# Side-chain changes at the interface of an antibody Fv and a Verrucomicrobiota protein

The starting design is an antibody Fv that sits across the strands and loops of its target, a gamma-butyrobetaine hydroxylase-like N-terminal domain-containing protein from Verrucomicrobiota. All structures and outcomes described here are computed predictions, and none comes from an experiment.

Target sequence: MKPTDIQIIGEEMAIKWDNGDESFVRLAKLRKACPCAGCKGEMDVMGNLYKGPDRPYKLSSFRIRTIKYVGGYAIQPTWEDDHSSGLFAFDYLRAVADSPGDE

Starting design: VH: QVQLVQSGAEVKKPGASVKVSCKASGYTFTSYAINWMRQAPGQGLEWMGWILPNNGKTTYADKFQGRVTFTLDTSISTAYMELSRLRSDDTAVYYCARGRLNADDNSDFDIWGQGTLVTVSS VL: DVVMTQSPLSLPVTLGQPASISCRSSQSLPPYIDNNLLHWYLQKPGQSPQLLIYELSNRFSGVPDRFSGSGSGTDFTLKISRVEAEDVGVYYCMQEGIASFTFGQGTKLEIK

The predicted pose of the binder on its target:
């Protein structure tokens, strides 16, 4: 399953998928789900976070400056706080958008 | 030293299948995608899709969905493209090219195979 | 569905003269999408394509500085400041989409 369109609408990312589905995910939720090691922190064996992200969030952490398409398989946001190390593969992007999340 | 080497030319009848190989050398196979393109005689390039050697995931261009299959043998750094139910308008040179996979890689399709002519004739 | 349209499709050029090839995307990208995702390839006669310019304006390794790329929005240009005999071939633009890659139809450069 792959996206056919991505829009930034207010504080959300709107995603159209190739099967006709649409997803809406808050940018804050997306940022907190960033898959890079610095954002994920460390987990215990039960999957509970026991060490948080490397740095605190600020308001600019939840705004996207740009998005780069990567190899036709992922997106790479650059956030307004200059964070850009997270690659969101399309399956992971869908899972984040669909999860009940902590937003 | 970085190269992609493809299998030799094929002649097929309509309705048959063809399987083209693309062997990588001189780089870490799982660090790049493999993209497939084709070029009909006198025509331009057409993207067919990609496969990710690191996890086996694939994407196929809509035109080829249901007729094309990409596979891998990572033990010999080789990707395969199989096109089924061949028609005369599938006569083309088929290319593999490596694609970028990481955030810091800015070039794409920087290495191409030499091409494989597939001729579909009745 | 993004369509990349090249012009001209055939470009006869006198040796030593400049050449310019246009590539136009059928869709504009939203302002937050990095639109540097346009590349140029050269296919010399009897050869496979080779990367010439990546991400709008960056010359690939070994590409002479007479080649330059530019553009913005939906309009992109490849320029050759002085055409040499080795520049003969078909030039393709290619845009990376969100989940796909789209080539222009090609521009055949010939020496008159």
């Amino acid at each position: 399953m792959k996206p056919t369109d991505i829009q930034i609408i207010g504080e959300e990312m709107a995603i159209k998928w190739d099967n006709g589905d649409e997803s809406f995910v808050r940018l804050a939720k997306l940022r907190k789900a960033c898959p890079c090691a610095g954002c994920k922190g460390e987990m215990d064996v039960m999957g509970n976070l026991y060490k948080g992200p490397d740095r605190p969030y600020k308001l600019s952490s939840f705004r996207i400056r740009t998005i780069k398409y990567v190899g036709g398989y992922a997106i790479q946001p650059t956030w307004e706080d200059d964070h850009s190390s997270g690659l969101f593969a399309f399956d992971y992007l869908r899972a984040v958008a669909d999860s009940p999340g902590d937003e | 030293q970085v190269q992609l080497v493809q299998s030799g030319a094929e002649v097929k009848k309509p309705g048959a299948s063809v399987k083209v190989s693309c062997k990588a050398s001189g780089y870490t196979f799982t660090s790049y995608a493999i993209n497939w393109m084709r070029q009909a005689p006198g025509q331009g390039l057409e993207w067919m899709g990609w496969i990710l050697p690191n996890n086996g995931k694939t994407t196929y261009a809509d035109k080829f969905q249901g007729r094309v299959t990409f596979t891998l043998d990572t033990s010999i750094s080789t990707a395969y493209m199989e096109l089924s139910r061949l028609r005369s308008d599938d006569t083309a040179v088929y290319y593999c090219a490596r694609g970028r996979l990481n955030a810091d890689d800015n070039s794409d399709f920087d290495i191409w195979g030499q091409g494989t002519l597939v001729t579909v004739s009745s | 569905d993004v369509v990349m349209t090249q012009s001209p499709l055939s470009l006869p050029v006198t040796l030593g003269q400049p050449a310019s090839i246009s590539c136009r995307s059928s869709q504009s990208l939203p302002p937050y999408i990095d639109n540097n995702l346009l590349h140029w390839y050269l296919q010399k006669p009897g050869q496979s394509p080779q990367l010439l310019i990546y991400e709008l304006s960056n010359r690939f390794s070994g590409v002479p500085d007479r080649f330059s790329g530019s553009g913005s929005g939906t309009d992109f240009t490849l320029k050759i400041s002085r055409v040499e005999a080795e520049d003969v071939g078909v030039y393709y633009c290619m845009q990376e989409g969100i989940a796909s890659f789209t080539f222009g139809q090609g521009t055949k450069l010939e020496i008159k």

Numbering is sequential along each chain. The interface centres on the target segment from Ile67 to Tyr73. The light chain lies against its Ile67–Tyr69 end and reaches the target's N-terminal residues, while the heavy chain surrounds target Tyr73 and forms a salt bridge with target Asp91. Each step alters the best design so far, called the template, and is compared with it.

## 1. Heavy-chain R100I and light-chain I98Q

With R100I and I98Q, predicted affinity decreases. In the template, heavy-chain Arg100 lies near the like charge of target Lys68, and light-chain Ile98 rests on target Pro3, Thr4, Ile6 and Tyr69. The variant has no reliable pose, so neither change can be singled out, and both are dropped.

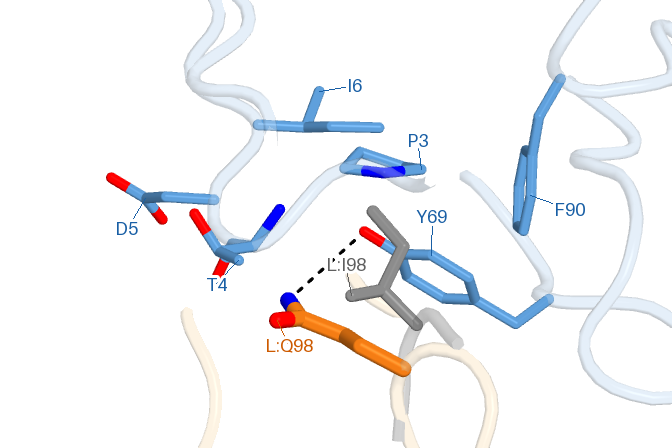
Light-chain I98Q near target Pro3, Ile6 and Tyr69, with the old side chain in gray, the new in orange and the target's residues in blue. Only one of the repeated predictions is pictured each time, with dashes for its possible hydrogen bonds; some don't hold up in repeat predictions, and the text doesn't count them.

## 2. Light-chain L29R and F101Q

The design carrying L29R and F101Q scores above the template and replaces it. Light-chain Arg29 reaches target Tyr69, whereas leucine has no steady contact. Light-chain Gln101 gives up phenylalanine's contact with target Gly72 but stays against Gly71 and hydrogen-bonds to its backbone. Glycine leaves its backbone accessible, which plausibly suits an amide, although this step does not separate the two changes.

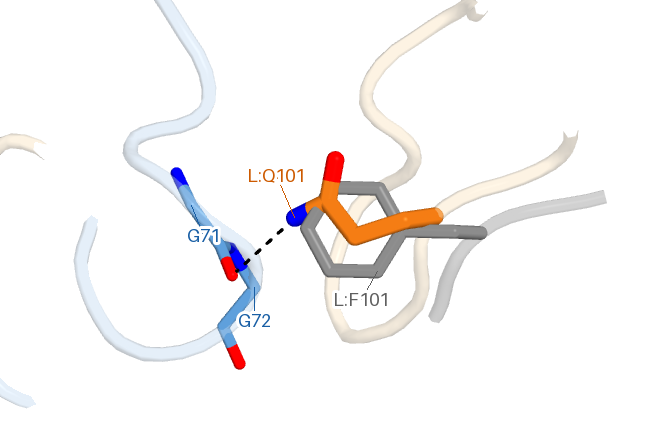
Light-chain F101Q beside target Gly71 and Gly72.

## 3. Heavy-chain A103G and light-chain E96V

Predicted affinity decreases sharply with A103G and E96V, and the template stands. Heavy-chain Ala103 touches target Ser85 and bonds through its backbone to Gln76, while light-chain Glu96 hydrogen-bonds to the backbone of target Gly71. Glycine may loosen the loop, and valine cannot make glutamate's bond, but the variant's placement is too uncertain to confirm either explanation.

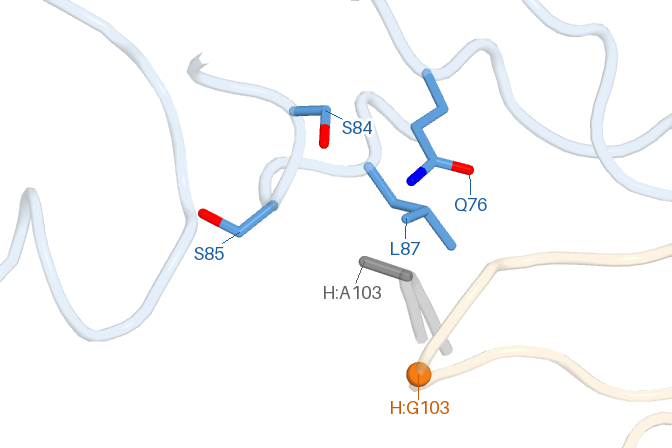
Heavy-chain A103G, laid onto the earlier design's pose, near target Gln76, Ser85 and Leu87.

## 4. Heavy-chain N102P and light-chain Y32M

The pairing of N102P with Y32M is far inferior by the score and is discarded. Heavy-chain Asn102 only grazes target Leu87. Light-chain Tyr32 lies against target Gln7 and Ile8 and pairs backbone to backbone with Ile67. Proline could distort CDR-H3, but with no dependable pose the cause remains open.

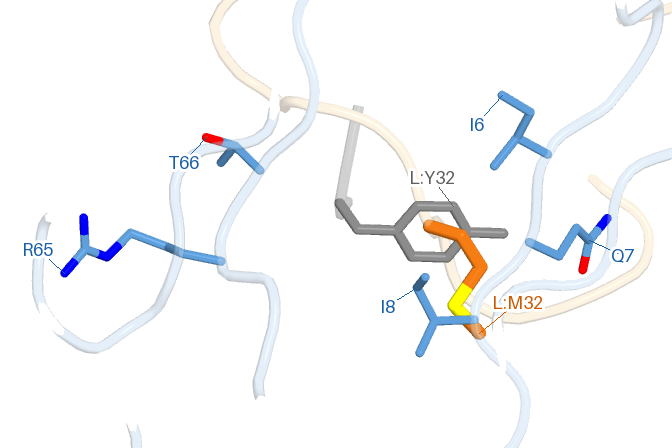
Light-chain Y32M near target Gln7, Ile8 and Thr66.

## 5. Light-chain A99S

A99S leaves predicted affinity about unchanged, so the template remains. Serine touches target Lys2 just as alanine does, and its hydroxyl finds no hydrogen-bond partner on the target in this model.

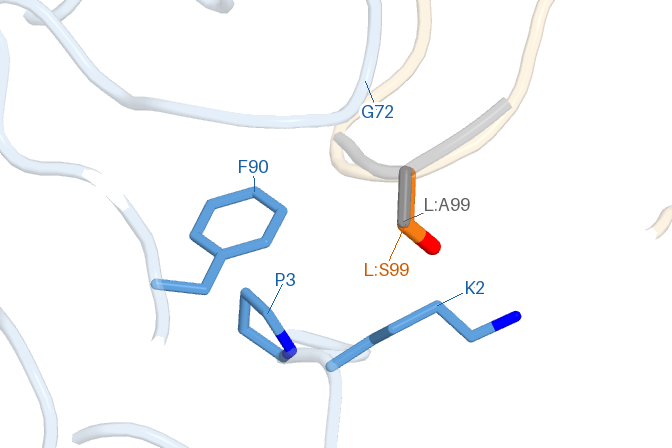
Light-chain A99S beside target Lys2 and Pro3.

## 6. Light-chain Y32I

Y32I scores about level with the template and is not adopted. Isoleucine keeps the contact with target Ile8 and the backbone bond to Ile67, while trading Gln7 for packing against Ile64, Thr66 and Ile67. The aromatic ring therefore appears dispensable.

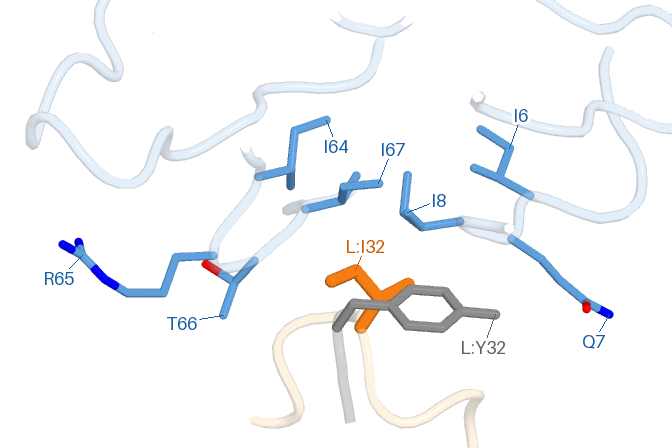
Light-chain Y32I among target Gln7, Ile8, Ile64, Thr66 and Ile67.

## 7. Heavy-chain R100L and light-chain I98W

Together, R100L and I98W score far below the template and are rejected. Heavy-chain Arg100 in this template touches target Val70 and hydrogen-bonds with Tyr73 and the Tyr69 backbone. Light-chain Ile98 fits against target Pro3 through Ile6 and Tyr69. The variant cannot be placed with confidence; tryptophan may be too bulky, leucine may be a poor substitute for arginine, or both.

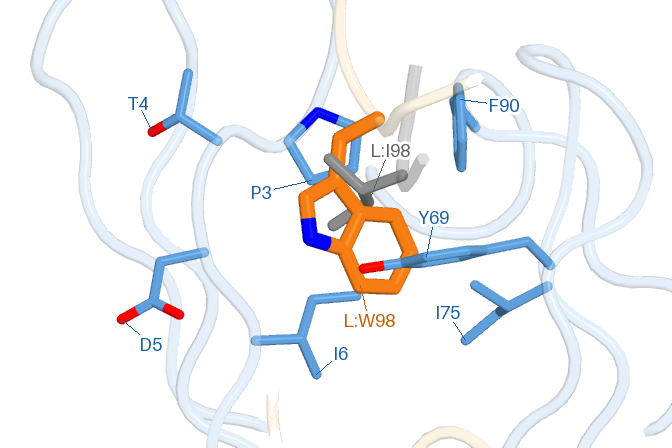
Light-chain I98W near target Pro3, Ile6, Tyr69 and Phe90.

## 8. Light-chain I98Y

Predicted affinity decreases with I98Y, and isoleucine stays. Tyrosine covers the same target residues and adds hydrogen bonds to Tyr69 and the Ile6 backbone. Other bonds shift, with heavy-chain Arg100 gaining one to target Gln76 and losing one to the Tyr69 backbone. The larger ring may disturb the surrounding fit by more than its new bonds repay.

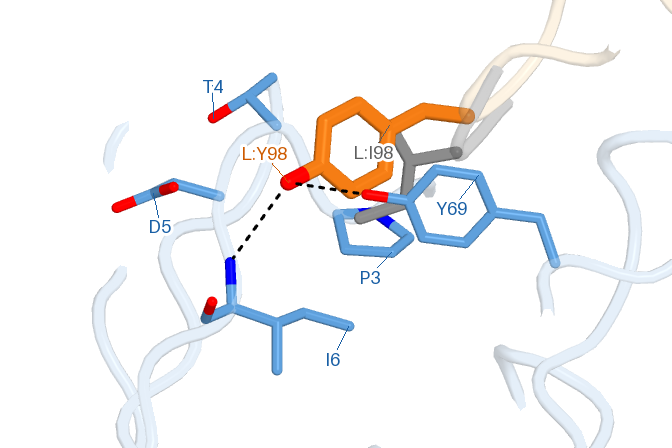
Light-chain I98Y against target Pro3 through Ile6 and Tyr69.

## 9. Heavy-chain R100Y

On its own, R100Y is far inferior by the score and is set aside. It removes the positive charge near target Lys68, yet no credible pose results. Arginine's flexible fit along target Tyr69, Val70 and Tyr73 seems to matter more in this template than any repulsion.

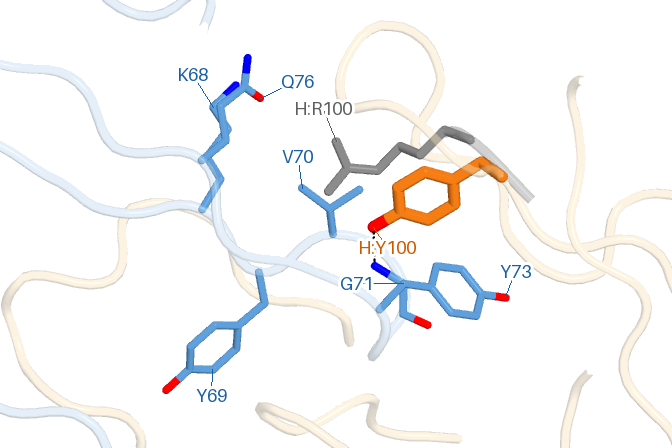
Heavy-chain R100Y near target Lys68, Tyr69, Val70 and Tyr73.

## 10. Heavy-chain W50F and light-chain A99S

With W50F and A99S, predicted affinity increases, and both enter the template. Heavy-chain Phe50 loses tryptophan's hydrogen bond to the target Gly72 backbone but still lies against Gly72 and Tyr73. Light-chain Ser99 keeps its contact with target Lys2 and now bonds to the Pro3 backbone. Since A99S alone is neutral in step 5, the gain probably comes from the smaller ring or from the combination.

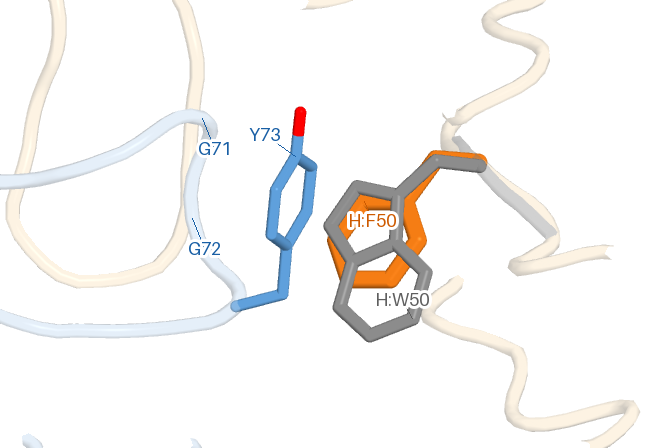
Heavy-chain W50F beside target Gly71, Gly72 and Tyr73.

## 11. Light-chain L37Q

L37Q is superior by the score and is carried forward. Glutamine preserves leucine's packing against target Lys68 and Tyr69 and adds a hydrogen bond to the Tyr69 backbone. Heavy-chain Arg100 is no longer close to target Lys68, though light-chain Ser99 loses its bond to target Pro3. Satisfying a backbone group without sacrificing packing is a likely source of the gain.

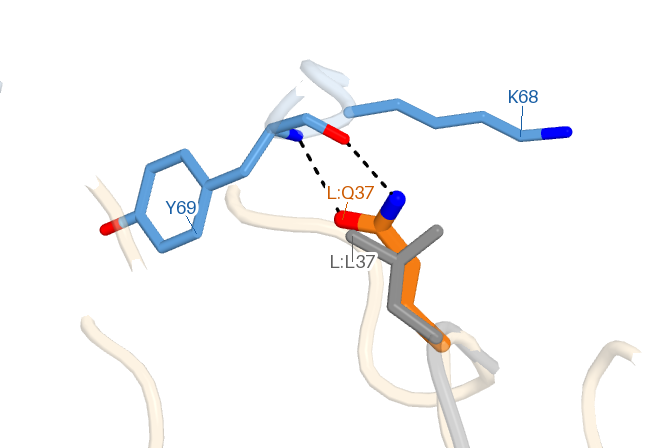
Light-chain L37Q against target Lys68 and Tyr69.

## 12. Heavy-chain F50I

F50I is roughly equivalent by the score, so phenylalanine is retained. Isoleucine still touches target Tyr73 and shifts from Gly72 to Gly71. Heavy-chain Thr59 picks up target Gly72, while heavy-chain Arg100 loses its bond to target Tyr69. These exchanges appear to cancel.

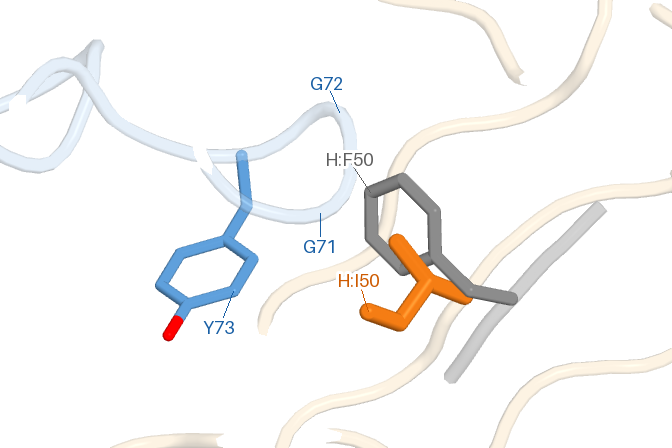
Heavy-chain F50I beside target Gly71, Gly72 and Tyr73.

## 13. Heavy-chain R100Y and light-chain Y32V

Combining R100Y and Y32V gives a design that scores below the template and is not kept. Unlike in step 9, heavy-chain Tyr100 has a defined position, reproducing arginine's contacts with target Tyr69, Val70 and Tyr73. Light-chain Val32 keeps target Ile8 and the Ile67 backbone bond, exchanging Ile64 for packing against Thr66 and Ile67. Such similar contacts do not explain the decline.

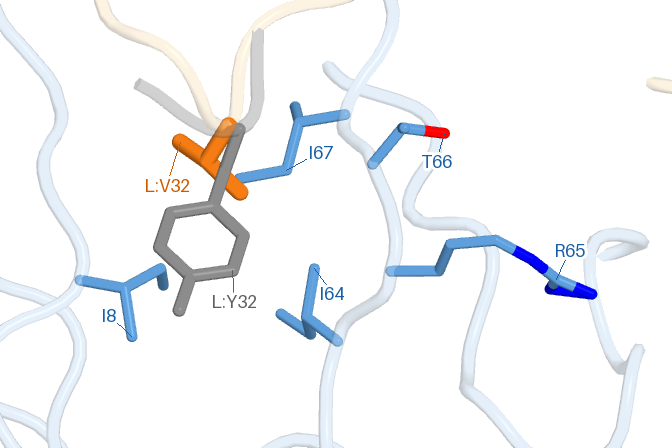
Light-chain Y32V among target Ile8, Ile64, Thr66 and Ile67.

## 14. Heavy-chain T59I

Predicted affinity decreases with T59I, and threonine remains. Isoleucine rests against target Lys2, which threonine only brushes, and heavy-chain Asp62 gains a salt bridge to that lysine. These apparent gains leave the result unexplained.

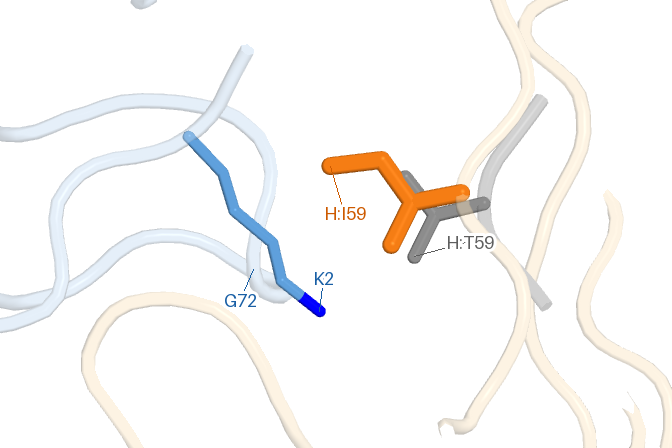
Heavy-chain T59I near target Lys2 and Gly72.

## 15. Light-chain I33L

I33L is inferior by the score, leaving the template in place. Both isomers touch target Ile67 and Tyr69, while neighbouring light-chain Tyr32 moves from target Ile64 to Gln7. Isoleucine's branching may fit better, but the contacts give no clear reason.

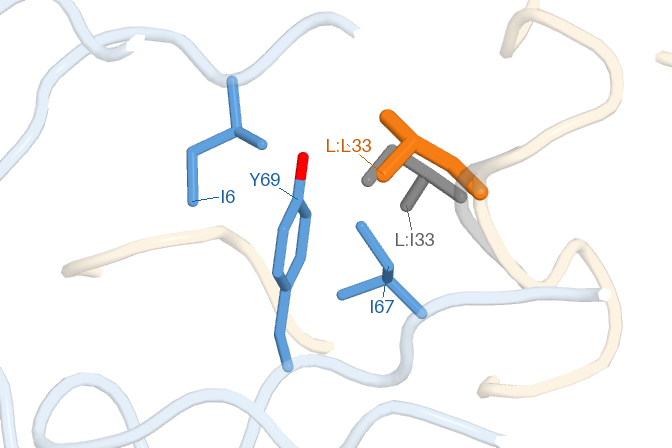
Light-chain I33L against target Ile6, Ile67 and Tyr69.

## 16. Light-chain Q37N and E96L

The Q37N and E96L variant scores below the template and is dropped. The shorter light-chain Asn37 still bonds to the target Tyr69 backbone but no longer packs against Lys68 and Tyr69. Light-chain Leu96 touches target Gly71 without glutamate's hydrogen bond. Heavy-chain Arg100 and Asn106 also lose their bonds to target Tyr69 and Lys68, respectively. Either change could be responsible.

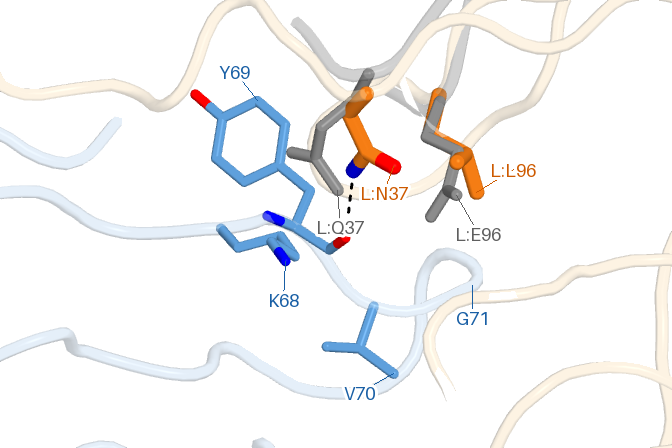
Light-chain Q37N and E96L along target Lys68 through Gly71.

## 17. Light-chain Q101F

With the reversion Q101F, predicted affinity decreases, so glutamine stays. Phenylalanine still touches target Gly71 but cannot hydrogen-bond to its backbone. This isolates one change from step 2 and supports the inference that the amide contributes in its own right.

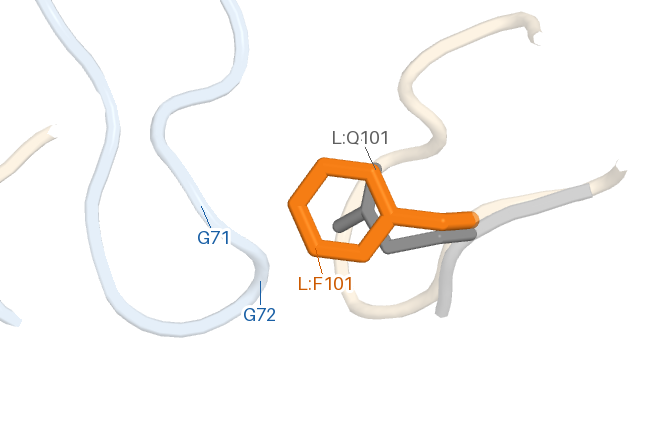
Light-chain Q101F beside target Gly71 and Gly72.

## The final design and what the target favors

The best design is the template from step 11, which carries heavy-chain W50F and light-chain L29R, L37Q, A99S and F101Q. It scores far above the starting design, and its interface is predicted with confidence.

Final design: VH: QVQLVQSGAEVKKPGASVKVSCKASGYTFTSYAINWMRQAPGQGLEWMGFILPNNGKTTYADKFQGRVTFTLDTSISTAYMELSRLRSDDTAVYYCARGRLNADDNSDFDIWGQGTLVTVSS VL: DVVMTQSPLSLPVTLGQPASISCRSSQSRPPYIDNNQLHWYLQKPGQSPQLLIYELSNRFSGVPDRFSGSGSGTDFTLKISRVEAEDVGVYYCMQEGISSQTFGQGTKLEIK

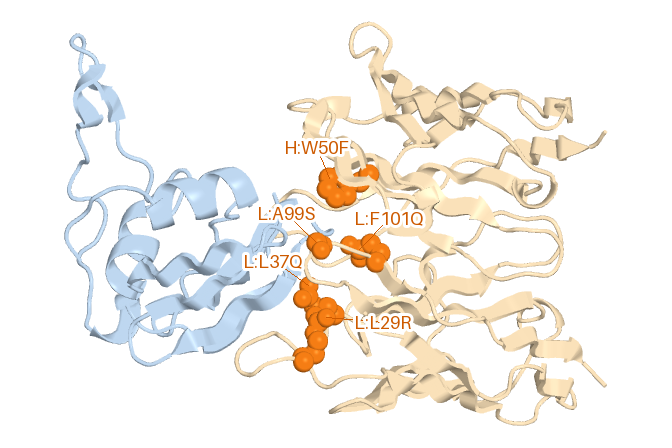
The whole final complex, with the target in pale blue, the binder in pale orange and the side chains that differ from the start as orange spheres.

The predictions favor polar side chains that reach the target's backbone at Tyr69 and Gly71. Glutamine at light-chain positions 37 and 101 has the clearest support, as it both packs and hydrogen-bonds. Light-chain Glu96 seems to play a similar part, although it is only altered alongside other changes. The separate value of light-chain Arg29 is likewise untested.

Around this polar centre, the predictions favor hydrophobic side chains of moderate size: isoleucine at light-chain position 98 against target Pro3 through Ile6, isoleucine at light-chain position 33 against target Ile67 and Tyr69, and phenylalanine or isoleucine at heavy-chain position 50 against target Tyr73. Light-chain position 32, which bonds through its backbone, accepts tyrosine or isoleucine. Heavy-chain position 100 is best left as arginine, since every variant replacing it scores below its template.

The changes to avoid, by these predictions, are large aromatic rings at light-chain position 98, leucine at light-chain position 33, isoleucine at heavy-chain position 59, and nonpolar replacements for the polar light-chain partners of target Gly71. Added contacts alone do not ensure higher predicted affinity.